# Shaping a minibinder for a nucleotidyltransferase family protein

The target is a nucleotidyltransferase family protein from Pseudomonadota, or possibly one domain of it. Its site spans a largely hydrophobic helix face, acidic residues on strands, and nearby loops.

Target sequence: MRPSERLQHQRAAILELATRHHAAHLRVFGSVLHGNDREDSDIDLLADFQPGSTLFDVFALQEALEALLECKVDLATPNGLHARIRDAVLSEARAL

The starting minibinder has 92 residues: MLVLEALVKKEDGEWWLYPSVDGNSDNLEKWYLSGDDMSKEEQIETGKRYLLMKTINLDIEDDDFEVEEGKDSVKVSLELDDEDAEKFYNKY

The two are predicted to dock like this:
């Protein structure tokens, strides 16, 4: 099953998991968004974390998402994106 | 050649992670880590874990990291060759 298909099947579970880890506004970008993902592709997700969150909260959500989706998850925040790619990612990303 | 760095540093009693790419940290958000002291091993592991997250699409091994220890800091560095640097930027 491709990552894009896993994402669709698990949408409700992903959103609930994000809420438990104090994250919101989950968005998808990259190859999954464009429908050219392969079975070994990673899933690119963007999220906003509540104020007061630590980097360890980001690590924990990433690991939980990888366990749920059974593939690598690239979890990013808007300000964690390198400036070279930030505007492009923010403009293309679509809500989950 | 691209150099990714994570500086784990104690400032005013709190631990933070400062990322940079080729020595440029402009517009990169620093990360809060802890108000409790961190061992040197925890500092190193946190820096490596962050860089692995940023290079999830690359085949990075533990001996690829360079570590520079300071008094209340650790700088973890990862040097990407031109092929890996292109993958890093073109992942998206």
């Amino acid at each position: 099953m491709r990552p894009s298909e896993r994402l669709q099947h698990q949408r409700a579970a992903i959103l609930e998991l994000a809420t438990r880890h104090h994250a919101a506004h989950l968005r998808v970008f990259g190859s999954v968004l464009h429908g050219n993902d392969r079975e070994d592709s990673d899933i690119d997700l963007l999220a906003d974390f509540q104020p007061g969150s630590t980097l360890f909260d980001v690590f924990a959500l990433q690991e939980a998402l990888e366990a749920l989706l059974e593939c690598k998850v690239d979890l990013a925040t808007p300000n964690g994106l390198h400036a070279r790619i930030r505007d492009a990612v923010l403009s293309e990303a679509r809500a989950l | 050649m691209l150099v990714l760095e994570a500086l784990v540093k104690k400032e005013d009693g709190e631990w933070w992670l400062y990322p940079s790419v080729d020595g440029n940290s402009d517009n990169l958000e620093k990360w809060y880590l802890s108000g409790d002291d961190m061992s040197k091993e925890e500092q190193i592991e946190t820096g490596k874990r962050y860089l692995l997250m940023k290079t999830i699409n690359l085949d990075i091994e533990d001996d690829d990291f360079e570590v520079e220890e300071g008094k209340d800091s650790v700088k973890v560095s990862l040097e990407l060759d031109d092929e890996d640097a292109e993958k890093f930027y073109n992942k998206y």

All structures and binding effects here are computed, and none has been checked by experiment. Each candidate adds binder mutations to the running best, initially the starting design, and they carry forward only where stated.

## W31I and Y92M

Can two aromatics become aliphatic, when strand residue W31 lies against target T54, L55, V58 and T77, and terminal Y92 nestles among target F29, D44, I85 and V89 while hydrogen-bonding to D74?

The candidate underperforms badly in silico. It cannot be placed reliably on the target, which suggests that at least one ring is an anchor.

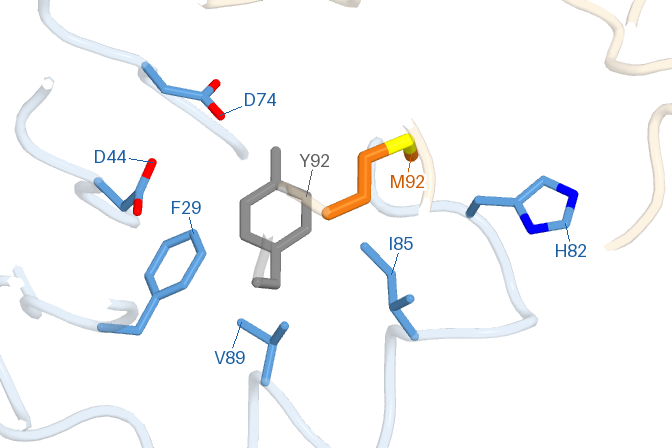
Y92M overlaid on the earlier pose near target F29, D74 and I85, with the old side chain gray, the new one orange and target residues blue. The close-ups each come from a single predicted structure, whose polar contacts are dashed; the description keeps to bonds found in a majority of the models.

## T46L and Y92K

What if T46, touching target F56 from the first helix, becomes leucine, while lysine replaces the tyrosine bonded to target D74?

The predicted effect is negative. L46 still meets F56, but K92 trades the tyrosine's contacts for a backbone hydrogen bond with target S31. Positive charge seems a poor substitute for the ring, despite the acidic surroundings.

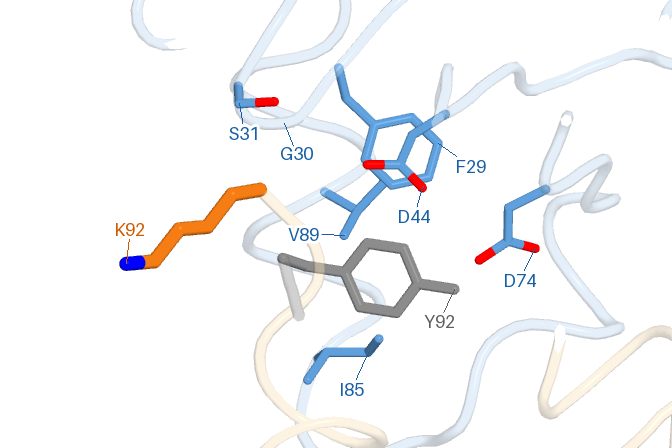
Y92K with target F29, S31, D44 and D74.

## L33V and Y50W

How does the binder fare with a smaller residue for L33, on a strand against target L55 and F56, and a larger one for helical Y50, also against L55?

It is predicted to bind worse. Both keep their partners and W50 adds target F59, but binder T46 leaves F56, and hydrogen bonds to target G80 and K72 disappear. The redistributed bulk may shift the binder's helix.

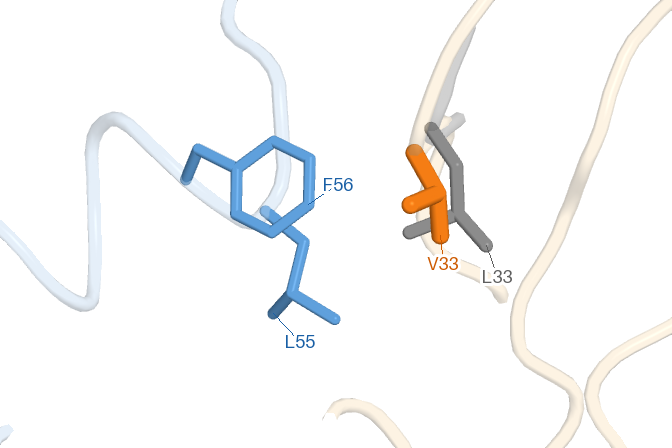
L33V beside target L55 and F56.

## W31Y and M38Y

Does tyrosine suit both the broad seat of W31, around target L55, and the loop position of M38, which only grazes target F56?

The modelled interface deteriorates. Y38 settles on F56, but binder T46 loses that contact and Y31 retains only L55. A single ring probably covers too little of this surface.

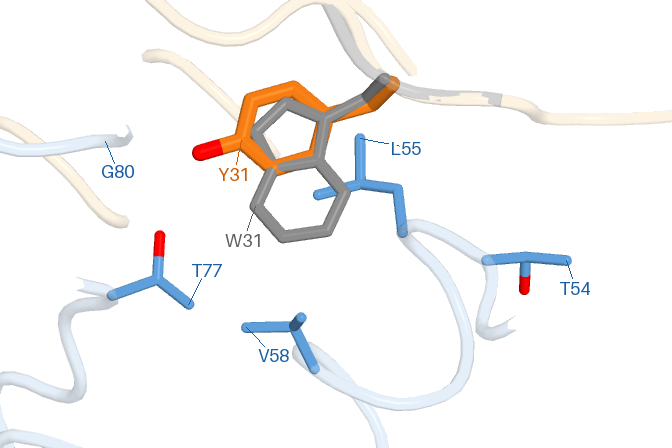
W31Y among target T54, L55, V58 and T77.

## Y32F and Y50A

Strand residue Y32 touches target T54 and pairs backbones with target L55, on which Y50 also rests. What if the first loses its hydroxyl and the second its ring?

Together the mutations are predicted to be harmful. F32 preserves its contacts, whereas A50 scarcely reaches the target. Lost packing at position 50 is the likelier cause, though it is not tested alone.

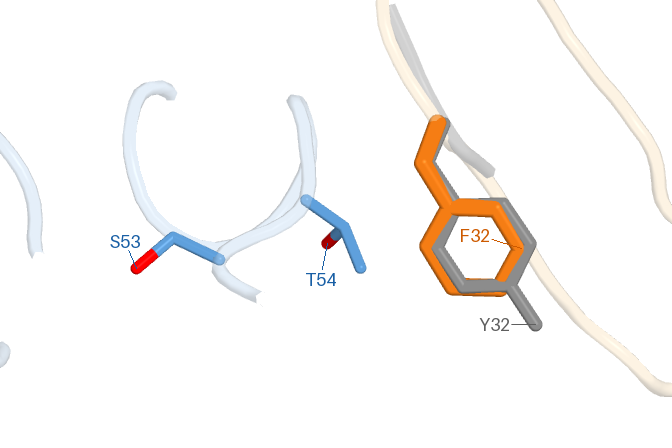
Y32F next to target S53 and T54.

## N27T and Y89F

What comes of changing loop residue N27, whose backbone bonds to target R86, along with Y89, which leans from the second helix onto target H82 and R84?

This candidate outperforms the start in silico and becomes the running best. T27 keeps the bond and adds target A83, F89 keeps both partners, and binder Y50 reaches target F59. Extra nonpolar contact may explain the gain, which could come from either mutation.

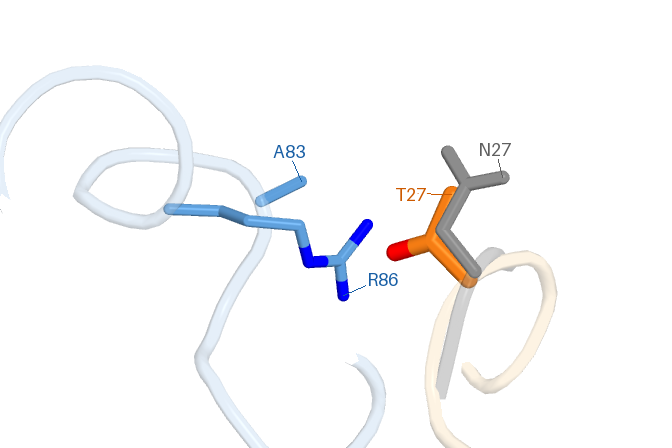
N27T with target A83 and R86.

## R49L and Y92R

On the first helix, R49 touches target F59, hydrogen-bonds to Q62 and forms a salt bridge with E63. Can it become leucine while arginine replaces Y92 beside target F29 and D74?

The predicted effect is strongly negative. L49 retains only packing against F59, R92 moves to target G30 and S31, and binder K91 loses salt bridges to target D42 and D44. Both ends of the interface appear to suffer.

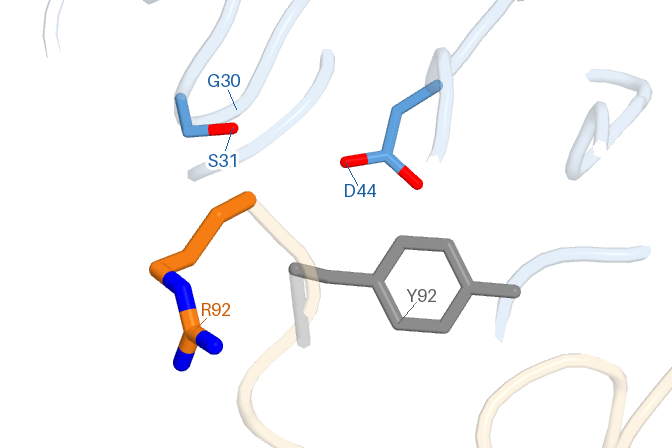
Y92R near target G30, S31 and D44, with the old binder overlaid on the new pose.

## L33V and F89T

Will smaller, branched side chains serve where L33 meets target L55 and F56, and F89 meets target H82 and R84?

Predicted binding is worse. V33 holds its partners, but binder T46 again leaves F56, and T89 merely brushes R84. Threonine is probably too short for that target loop, although valine may share the blame.

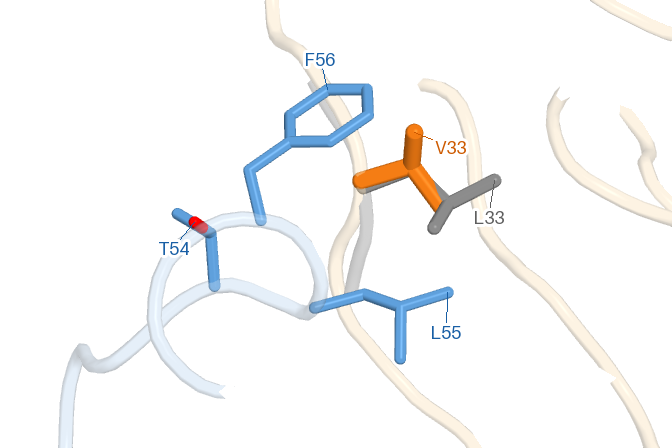
L33V alongside target T54, L55 and F56.

## V3E and F89L

What about leucine for F89, against target H82 and R84, with glutamate for V3, a strand residue without lasting target contact?

The pair is predicted to be harmless but no improvement, so the running best stands. E3 makes no stable contact and L89 keeps both partners, though binder K91 loses salt bridges. Position 89 apparently can do without an aromatic ring.

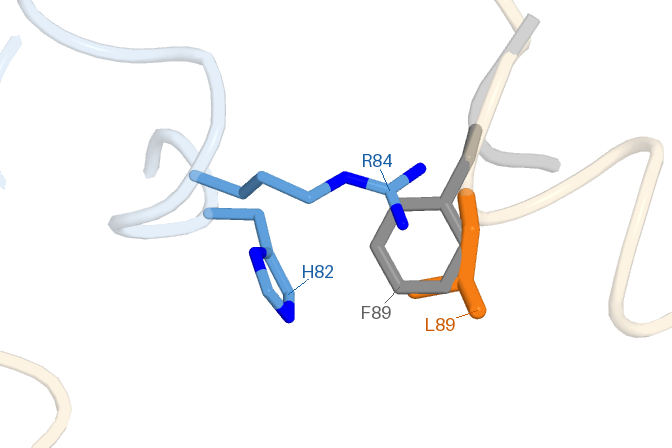
F89L against target H82 and R84.

## T27D and Y32M

T27 touches target A83 and Y32 touches target T54, and each also makes a backbone hydrogen bond. How do aspartate and methionine compare?

The modelled interface improves, and both mutations carry forward. The bonds to target R86 and L55 persist, while the A83 and T54 contacts go. Aspartate might complement the positive charge of R86, but the contacts do not explain the gain.

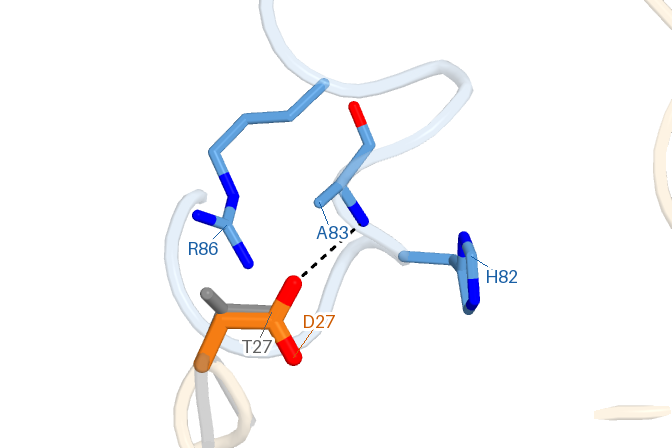
T27D near target H82, A83 and R86.

## W31Y and M32Y

What happens with tyrosines replacing both W31, spread over target T54, L55, V58 and T77, and M32, backbone-bonded to L55?

The candidate underperforms in silico. Y32 regains T54, while Y31 again holds only L55. This fits a need for tryptophan's breadth, though reverting position 32 may also cost something.

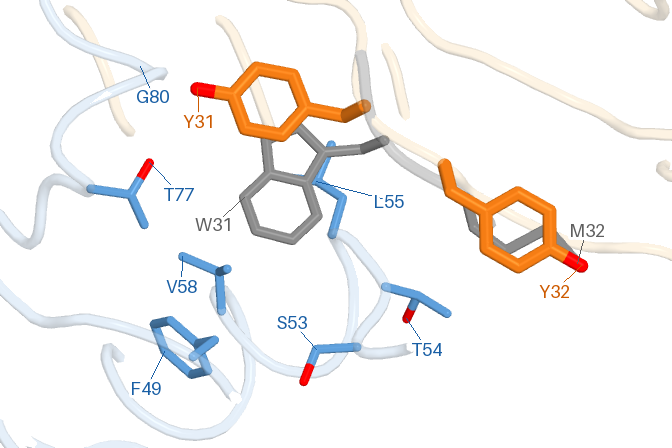
W31Y and M32Y with target T54, L55, V58 and T77.

## F88W and K91R

F88, on the second helix, has no regular target partner, while loop residue K91 forms salt bridges with target D42, D44 and D74. What does enlarging both do?

The combination is predicted to be helpful and joins the running best. W88 reaches target H82 and binder Y92 regains D44, although R91 only skims target D74 and I85. The added aromatic packing plausibly outweighs the salt bridges, which often contribute little when exposed to water.

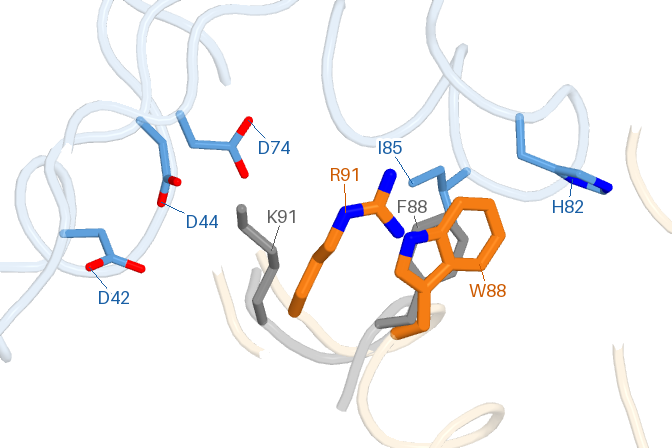
K91R and F88W with target D42, D44, D74 and H82.

## F89I and R91E

Can isoleucine take over from F89 on target H82 and R84, while R91, in light contact with target D74 and I85, reverses its charge?

This design is predicted to bind far worse. I89 loses H82, and E91 finds no stable partner. Repulsion from the target's aspartates may compound a poor fit of isoleucine, which branches close to the backbone.

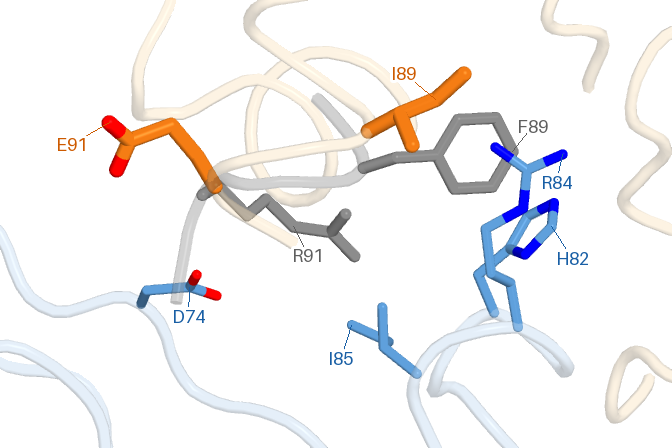
F89I and R91E near target D74, H82, R84 and I85.

## W31F and R91V

W31 now touches target F49 as well as its earlier partners, while R91 sits loosely by target D74. What if both shrink?

The predicted effect is negative. F31 keeps only target L55, and V91 makes glancing contacts. Phenylalanine gives up the same surface as tyrosine, suggesting that ring size matters at position 31.

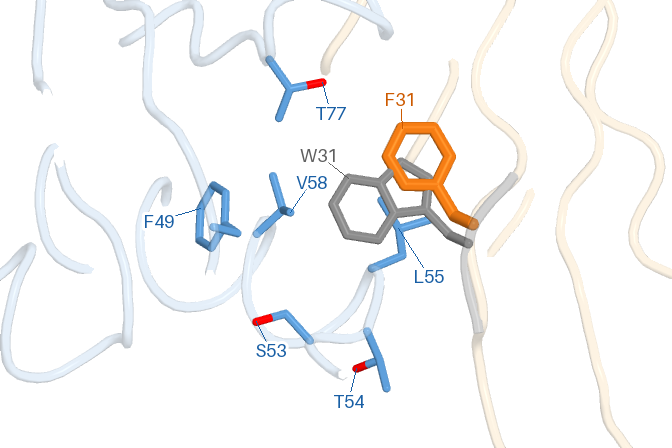
W31F among target F49, T54, L55, V58 and T77.

## M53F and F89Y

How does a ring fare in place of M53, which faces target V58, F59 and Q62 from the first helix, when F89 on target H82 and R84 reverts to tyrosine?

The modelled interface deteriorates sharply. Yet both positions keep their partners and F53 adds target L75, so the contacts offer no clear explanation. Crowding by the rigid ring is possible, as is a cost from the restored hydroxyl.

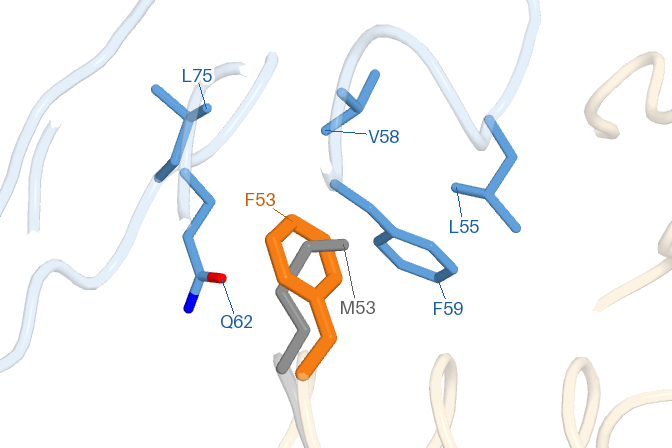
M53F with target V58, F59, Q62 and L75.

## R49T and Y92M

Can threonine stand in for R49, linked to target Q62 and E63, and methionine for Y92, bonded to target D74 amid F29, L81, I85 and V89?

The mutations are predicted to be very harmful. T49 touches only target F59 and M92 only I85. A new salt bridge from binder R91 to D74 apparently cannot offset the lost packing and polar bonds.

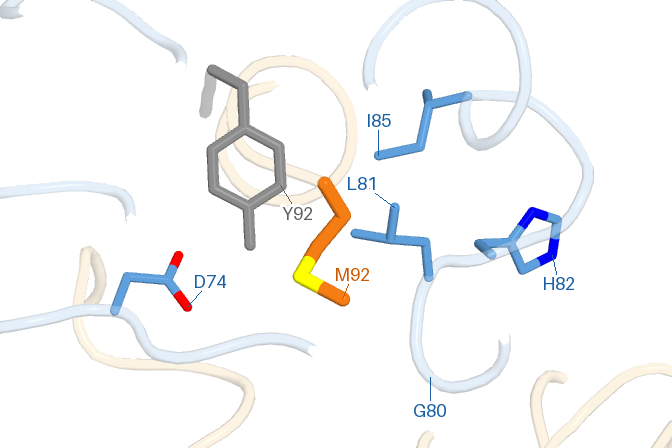
Y92M near target D74, L81 and I85, with the old binder superimposed on the new pose.

## M32Y and F89N

What if M32, backbone-bonded to target L55, returns to tyrosine while F89, resting on target H82 and R84, becomes a small amide?

In silico, the candidate underperforms. Y32 recovers target T54 and N89 hydrogen-bonds to R84, but neither N89 nor binder W88 lies against H82. Covering that histidine may be worth more than the new bond.

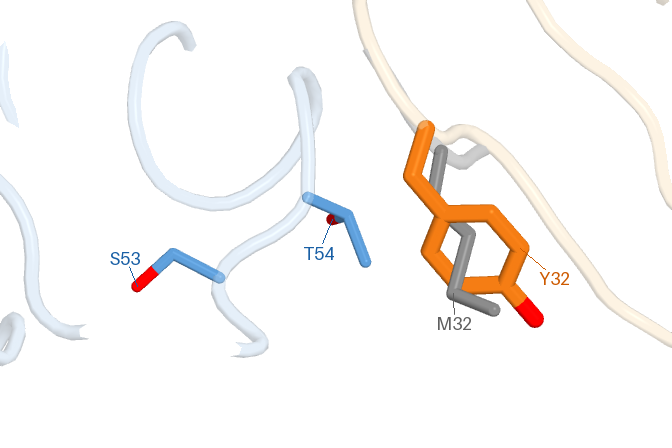
M32Y beside target S53 and T54.

## R49F and Y92L

How do purely hydrophobic side chains behave where R49 pairs with target E63 and Y92 bonds to target D74?

Predicted binding is much worse, and no dependable bound arrangement emerges. Neither replacement can make those polar interactions, which is a plausible cause, though their separate effects are unknown.

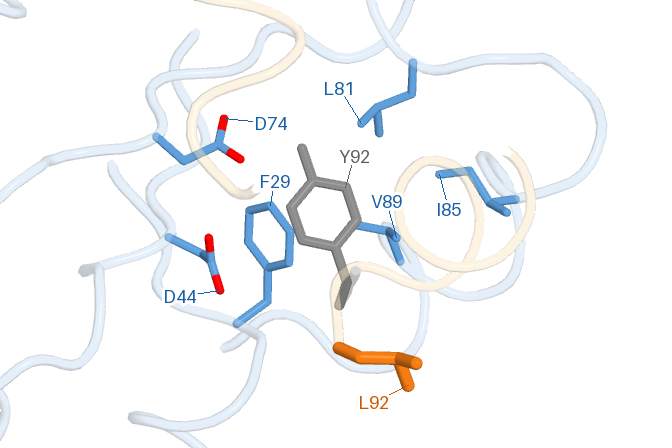
Y92L overlaid on the earlier pose among target F29, D74, L81 and I85.

## What does this target want from a binder?

The overall best carries N27D, Y32M, F88W, Y89F and K91R, and is predicted to bind far better than the start.

Its sequence is: MLVLEALVKKEDGEWWLYPSVDGNSDDLEKWMLSGDDMSKEEQIETGKRYLLMKTINLDIEDDDFEVEEGKDSVKVSLELDDEDAEKWFNRY

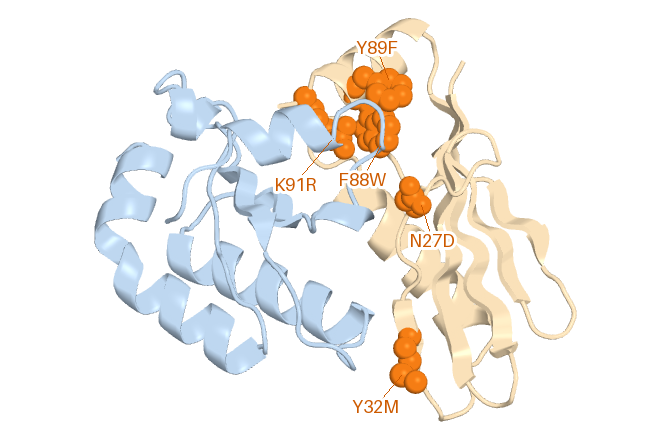
The final complex, with the target pale blue, the binder pale orange and side chains that differ from the start as orange spheres.

The predictions favor two aromatic anchors on the binder. W31 spreads across target F49, T54, L55, V58 and T77, while Y92 combines hydrophobic packing with a hydrogen bond to target D74. Along the target's helix, they favor long, positive R49 for target Q62 and E63, and flexible M53 against target V58 and F59. Backbone bonds from binder positions 29 and 32 hold target N79 and L55. Around target H82 and R84, the preference is for large hydrophobic residues such as W88 and F89, with leucine tolerated at 89.

The models disfavor candidates with smaller residues at 31, replacements for R49 or Y92, valine at 33, alanine or tryptophan at 50, phenylalanine at 53, small polar or beta-branched residues at 89, and glutamate or valine at 91. Because the mutations come in pairs, each of these single-position preferences remains an inference.